# Fitting a nanobody to a PqqD family chaperone

How does a binder cover exposed greasy side chains while satisfying the polar groups among them? That is the problem posed by this lasso peptide biosynthesis PqqD family chaperone from Actinomycetes, where the site spans strands and a charged loop. Every structure and outcome here is computed, and none is measured.

Target: MSFSLAPHVSMTDMGQSLVLLNERSGGYWLLNATGAVVVRLLLQGVSVPEVVAQLGRSHPASVHRIPTDVEKLLVSLREARVVTP

Starting nanobody: QVQLVESGGGLVQAGGSLRLSCVVSGSISSMYLMGWYRQAPGKQRELVAAIFSNGATRYVDSVKGRFTISKDNAKKTVYLQMNSLKPEDTADYFCNLGDILKQGDRVWGQGTQVTVSS

Computed backbone of the complex, before any changes:
């Protein structure tokens, strides 16, 4: 298991959304409801393929773009240095 | 334009208490993050406490149990109650406001000095 929040990053629920806060810089990132689901599942140890599968069952109209959207989200979170790896 | 004005800093003996206030002028979105940060000379600025518009709070470990962040929505004011103050709490304290729904610059106050003497 290796997906985790980066050092000094905390997570706060805001309804269906999630805010990641860097407690050193004060920077924050809003995750919408779908992004919040992705991050929560990954923190629980769910694999990326299974996250994609679960989102596909919940959002059948979007199923074809879910793998790309999840990967784009993960890239952006890693570039912001709010998650590892 | 939104502005933040801090007050309540000063000189206090170790073990004492202070209450910081941060008054917001201007419009605040319905979804925001406000926080208190501090910076001692030669050190990086660090978060002390944060409060979200929904009432959720975060504290750095070194102040848990001693400091309390709260808000008064009618007065557009955020407070930091600082109890059991220690010399290592000596710093400039800054209020910060972020609009969570808009990815823009955070607004900072000019700061208020807290000095804790032993």
């Amino acid at each position: 298991m290796s997906f985790s929040l980066a050092p000094h990053v905390s997570m706060t629920d805001m309804g269906q959304s999630l805010v990641l806060l860097n407690e050193r810089s004060g920077g924050y990132w809003l995750l919408n409801a779908t992004g919040a689901v992705v991050v929560r599942l990954l923190l629980q140890g769910v694999s990326v393929p299974e996250v994609v599968a679960q989102l596909g069952r919940s959002h059948p109209a979007s199923v074809h773009r879910i793998p790309t959207d999840v990967e784009k989200l993960l890239v952006s979170l890693r570039e912001a240095r709010v998650v590892t790896p | 334009q939104v502005q933040l004005v801090e007050s309540g800093g000063g000189l206090v003996q170790a073990g004492g208490s202070l209450r910081l206030s941060c008054v917001v002028s201007g419009s605040i979105s319905s979804m925001y993050l406000m926080g208190w940060y501090r910076q001692a000379p030669g050190k990086q600025r660090e978060l002390v406490a944060a409060i979200f518009s929904n009432g959720a709070t975060r504290y750095v470990d070194s102040v848990k149990g001693r400091f309390t962040i709260s808000k008064d929505n009618a007065k557009k004011t955020v407070y930091l109650q600082m109890n059991s103050l220690k010399p290592e709490d000596t710093a400039d304290y800054f209020c910060n406001l972020g609009d969570i729904l808009k990815q823009g610059d955070r607004v900072w106050g000019q700061g208020t000095q807290v000095t804790v003497s032993s």

Numbering is sequential along each chain, with no antibody scheme. Swapped residues are the nanobody's, and the residues they touch are the target's. Each candidate is built on the running best and compared with it.

## Around the target's Tyr28

Problem: Asp99 in CDR3 hydrogen-bonds through its backbone to Tyr28. What does Asp99→Thr do?

Solution: Predicted binding is reduced. Thr99 only grazes Tyr28, the pose shifts, and contacts with the target's Asp13, Met14 and Val19 are lost. Threonine's branching may disturb the loop.

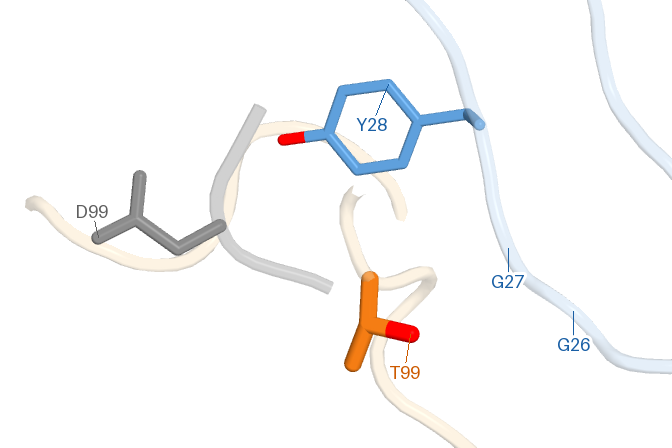
Asp99→Thr near Gly26, Gly27 and Tyr28, with the old binder overlaid on the new pose (old side chain gray, new orange, target residues blue). The close-ups each come from a single predicted structure, whose polar contacts are dashed; the discussion ignores those that don't recur across predictions.

Problem: What about the unbranched Asp99→Gln at that same backbone bond?

Solution: Predicted affinity is again lower. The bond disappears and the binder's Ile100 leaves Tyr28, so branching cannot be the whole story.

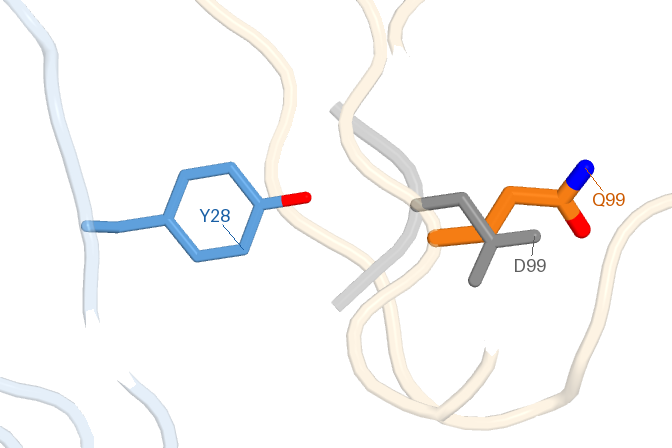
Asp99→Gln beside Tyr28.

Problem: Leu33 in CDR1 packs against Leu21, and Ile100 in CDR3 against Val19, Tyr28 and Leu30. How does Leu33→Ile + Ile100→Leu fare?

Solution: Predicted binding is improved, and this becomes the running best. Ile33 reaches Tyr28 as well as Leu21, while Leu100 keeps Val19 and Tyr28 but releases Leu30. The new shapes probably fit better, though neither swap can be credited alone.

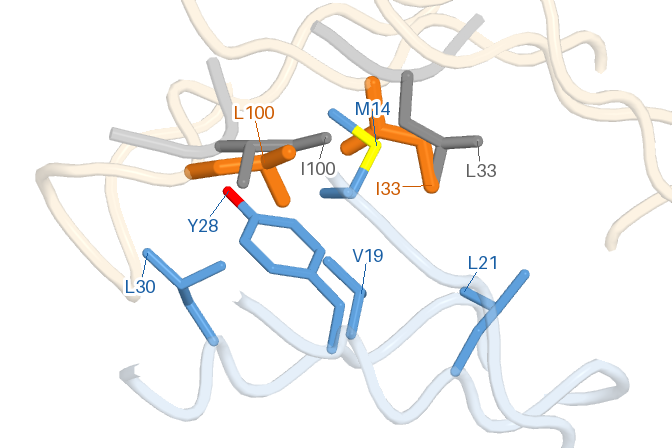
Leu33→Ile + Ile100→Leu among Met14, Val19, Leu21, Tyr28 and Leu30.

## The Met14 patch and CDR3

Problem: Phe52 in CDR2 covers Thr12, Met14 and Val19, while Gly98 in CDR3 skims Tyr28. What follows from Phe52→Ile + Gly98→Met?

Solution: Predicted affinity is far lower. Met98 packs on Tyr28, but Ile52 misses Val19, and the binder's Ile33 and Leu100 lose Leu21 and Val19, respectively. The missing ring, the added bulk or both could be responsible.

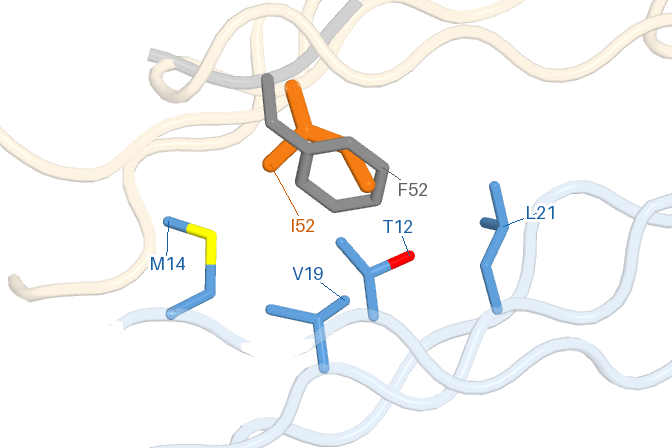
Phe52→Ile with Thr12, Met14, Val19 and Leu21.

Problem: Asp99 bonds to Tyr28, which Asp105 in CDR3 only brushes. What happens with Asp99→Asn + Asp105→Ser?

Solution: Predicted binding is essentially unchanged, so the running best stays. Asn99 keeps the backbone bond and Ser105 remains peripheral, suggesting that neither charge is essential.

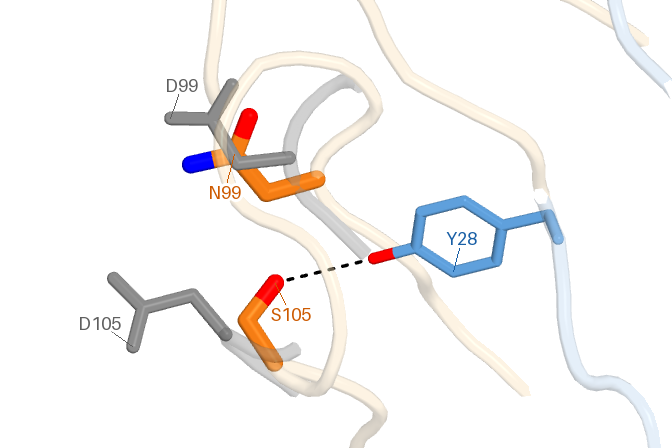
Asp99→Asn + Asp105→Ser near Tyr28.

Problem: What does Phe52→Asp do to the packing on Thr12, Met14 and Val19?

Solution: Predicted binding is sharply reduced, and no reliable pose emerges. A small carboxylate is probably a poor cover for this largely nonpolar patch, since burying charge means stripping away its water.

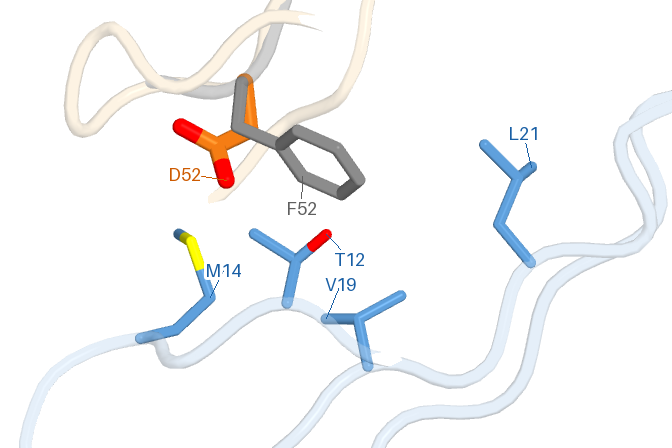
Phe52→Asp overlaid on the earlier pose, with Thr12, Met14, Val19 and Leu21.

Problem: Gln103 in CDR3 hydrogen-bonds to the backbone of Tyr28 and rests on Trp29. What is the effect of Gln103→Ser?

Solution: Predicted affinity holds about level. Ser103 makes no lasting contact, while the binder's Tyr37 gains a bond to the backbone of Gly26, which may compensate.

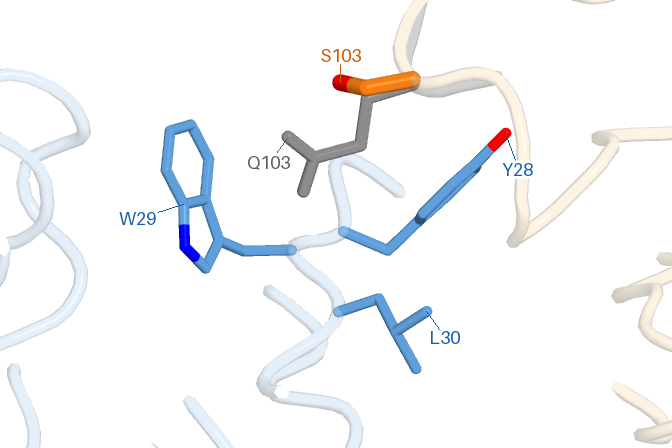
Gln103→Ser near Tyr28, Trp29 and Leu30.

Problem: Leu100 lies against Val19 and Tyr28. How does Leu100→Asn compare?

Solution: Predicted binding is reduced. Asn100 merely brushes Leu30, and the binder's Ile33 loses Leu21. New hydrogen bonds elsewhere apparently do not repay the lost packing.

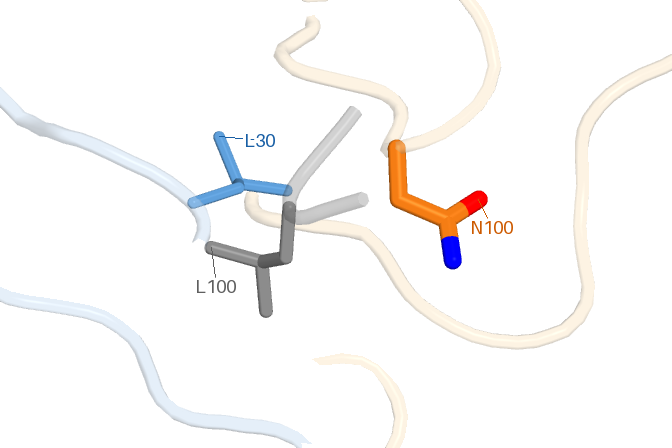
Leu100→Asn near Leu30, with the old binder overlaid on the new pose.

Problem: Back at Asp99 and its bond to Tyr28, what does Asp99→Glu do?

Solution: Predicted binding is about unchanged, although Glu99 has no stable target contact. The bond thus appears dispensable, and the contacts do not explain why glutamate is tolerated when glutamine is not.

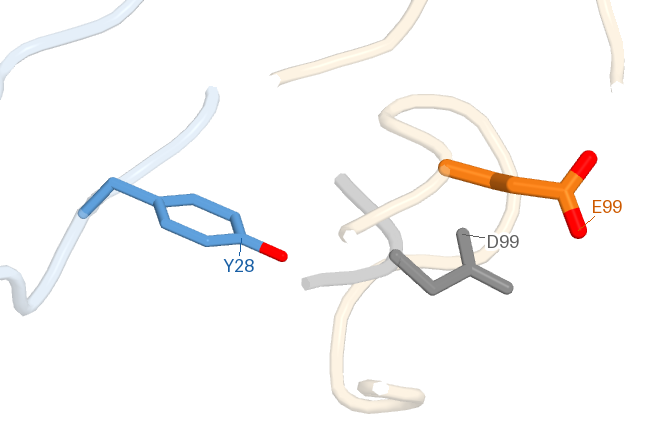
Asp99→Glu near Tyr28.

Problem: Phe52 spans Thr12, Met14 and Val19. What comes of the uncharged Phe52→Asn?

Solution: Predicted affinity falls steeply. Asn52 touches only Met14, and the binder's Asn54 loses its bond to the backbone of Asp13. Charge alone therefore seems not to explain the aspartate result; nonpolar area probably matters too.

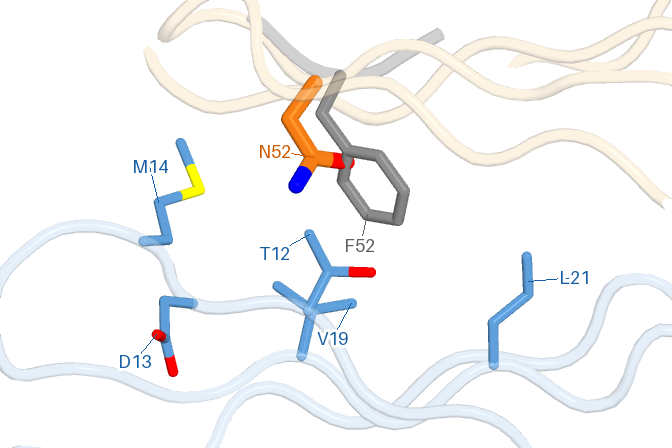
Phe52→Asn with Thr12, Asp13, Met14, Val19 and Leu21.

## The polar edge and the hydrophobic strands

Problem: Arg58 in CDR2 hydrogen-bonds to Ser10, Thr12 and the backbone of Met11, packs on Leu21 and forms a salt bridge with Glu23. What does Arg58→His do?

Solution: Predicted binding is reduced. His58 retains only Glu23, through packing and a hydrogen bond. Shorter and mostly neutral, histidine probably cannot link strand and loop as arginine does.

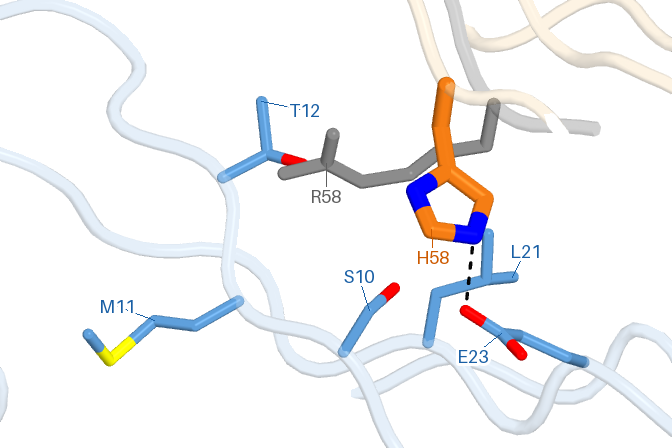
Arg58→His with Ser10, Met11, Thr12, Leu21 and Glu23.

Problem: How does Leu100→Glu fare where leucine meets Val19 and Tyr28?

Solution: Predicted affinity is lower. Glu100 just skims Leu30 and Asn32, and the binder's Arg106 loses its bond to the backbone of Gly26. The carboxylate seems to avoid the greasy surface.

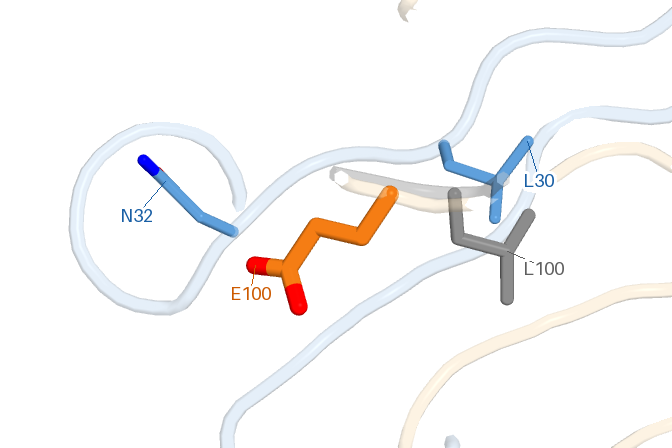
Leu100→Glu near Leu30 and Asn32, with the old binder overlaid on the new pose.

Problem: And what of Leu100→Thr, at the same contact with Val19 and Tyr28?

Solution: Predicted binding is greatly reduced. Thr100 packs only on Leu30, perhaps lacking leucine's reach. The contacts do not explain why the penalty is so large.

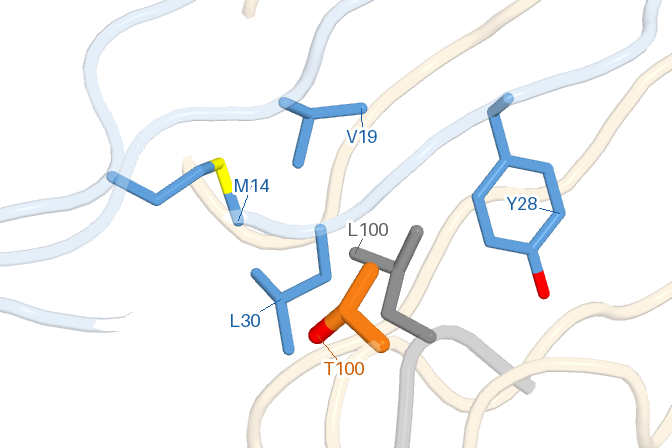
Leu100→Thr among Met14, Val19, Tyr28 and Leu30.

Problem: Ile33 packs against Leu21 and Tyr28. What does Ile33→Glu bring?

Solution: The candidate has lower predicted affinity. Glu33 leaves Tyr28 and scarcely meets Leu21, as one might expect of a charge facing nonpolar neighbours.

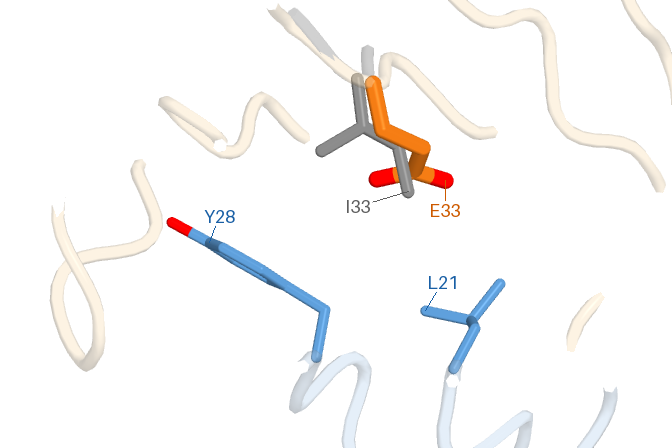
Ile33→Glu beside Leu21 and Tyr28.

Problem: Tyr59 in CDR2 grazes Glu23, and Leu100 sits on Val19 and Tyr28. What results from Tyr59→Glu + Leu100→Asp?

Solution: Predicted binding is roughly unchanged, and the running best stands. Glu59 makes no steady contact and Asp100 only brushes Leu30. Contacts elsewhere change much as with Leu100→Glu, so they do not explain this tolerance. Glu59 might compensate, but it is never tested alone.

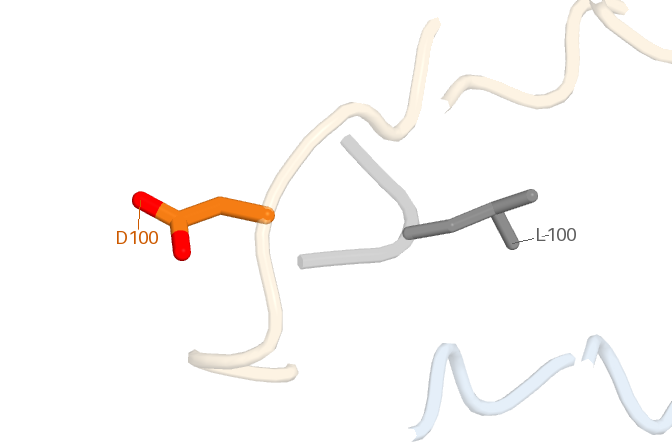
Leu100→Asp, with the old binder overlaid on the new pose and no target residue close enough to draw.

Problem: Phe52 covers Thr12, Met14 and Val19, and its neighbour Ser53 skims Met14. How does Phe52→His + Ser53→Thr do?

Solution: Predicted binding is reduced, though less than with the other swaps at 52. His52 keeps phenylalanine's partners, Thr53 stays marginal, and the binder's Met31 loses Met14. A flat ring may preserve the fit while its polarity costs something, although Thr53 could contribute.

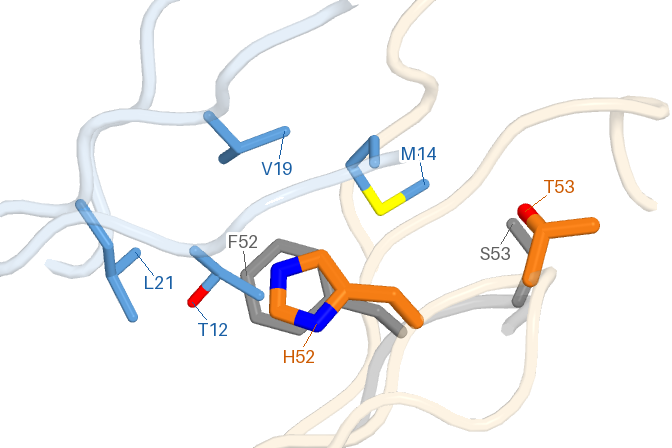
Phe52→His + Ser53→Thr with Thr12, Met14, Val19 and Leu21.

## CDR3 over Tyr28 and Leu30

Problem: Leu101 in CDR3 lightly touches Leu30. What does Leu101→Thr change?

Solution: Predicted affinity stays about the same. Thr101 has no persistent contact, so that light touch probably contributes little.

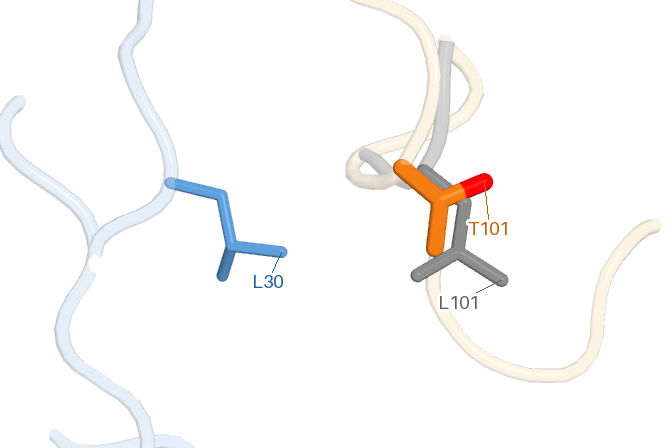
Leu101→Thr near Leu30.

Problem: Gly98 only skims Tyr28. What happens with Gly98→Ala?

Solution: Predicted binding is improved, making this the running best. Ala98 packs on Tyr28 and the binder's Phe52 gains Leu21, although Ile33 loses Leu21 and Leu100 loses Val19. A methyl group may fill a small gap and steady the loop. Methionine also reached Tyr28, but its effect is confounded by Phe52→Ile.

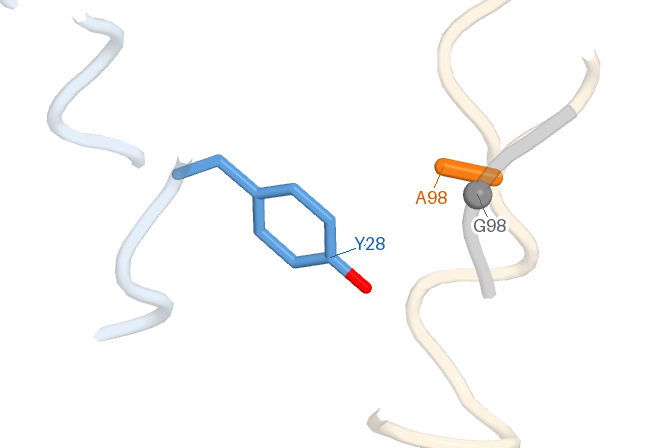
Gly98→Ala beside Tyr28.

Problem: Leu100 now packs on Tyr28 alone, and Leu101 has no regular partner. What does Leu100→Phe + Leu101→Gly do?

Solution: Predicted affinity is much lower. Phe100 reaches Met14, Val19, Tyr28 and Leu30, Gly101 makes no steady contact, and the binder's Arg58 loses its bond to Ser10. The ring may crowd the interface, or glycine may loosen the loop; wider contact does not guarantee a better design.

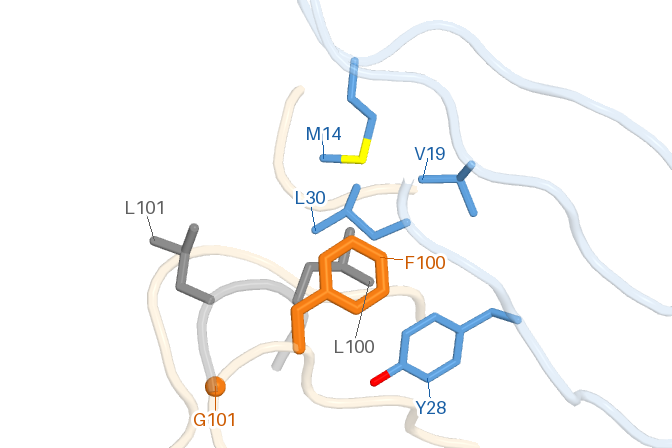
Leu100→Phe + Leu101→Gly among Met14, Val19, Tyr28 and Leu30.

## The whole interface

The overall best carries Leu33→Ile + Gly98→Ala + Ile100→Leu. Its predicted binding is greatly improved over the start, and its interface is modelled with confidence.

Final nanobody: QVQLVESGGGLVQAGGSLRLSCVVSGSISSMYIMGWYRQAPGKQRELVAAIFSNGATRYVDSVKGRFTISKDNAKKTVYLQMNSLKPEDTADYFCNLADLLKQGDRVWGQGTQVTVSS

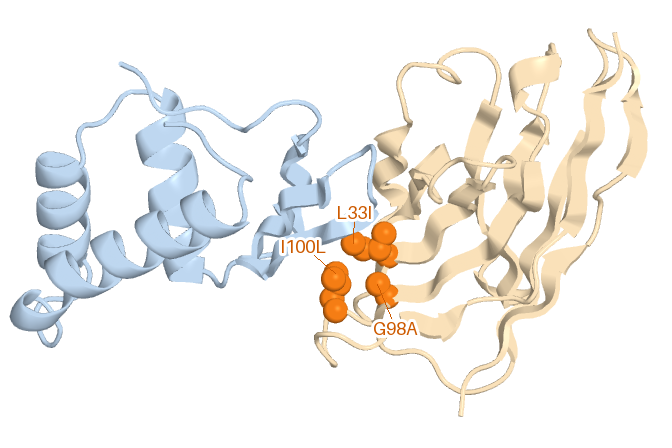
The final complex, with the target pale blue, the binder pale orange and the changed side chains as orange spheres.

So what does this target want? The predictions favor phenylalanine at binder position 52, covering the target's Thr12, Met14, Val19 and Leu21, and arginine at 58, linking Ser10, Met11 and Thr12 to Glu23. Around the target's Tyr28 they favor aliphatic side chains: Ile33, a small Ala98 and Leu100. The binder's Met31, Tyr37, Leu47, Asn54 and Arg106 complete the modelled interface but are never varied.

The predictions disfavor small polar residues at 52, histidine at 58, glutamate at 33, and threonine or glutamine at 99. Polar residues at 100 generally fare poorly, with aspartate alongside Glu59 the exception, and Phe100 with Gly101 is also disfavored. Positions 101, 103 and 105 appear to tolerate the small polar side chains tried.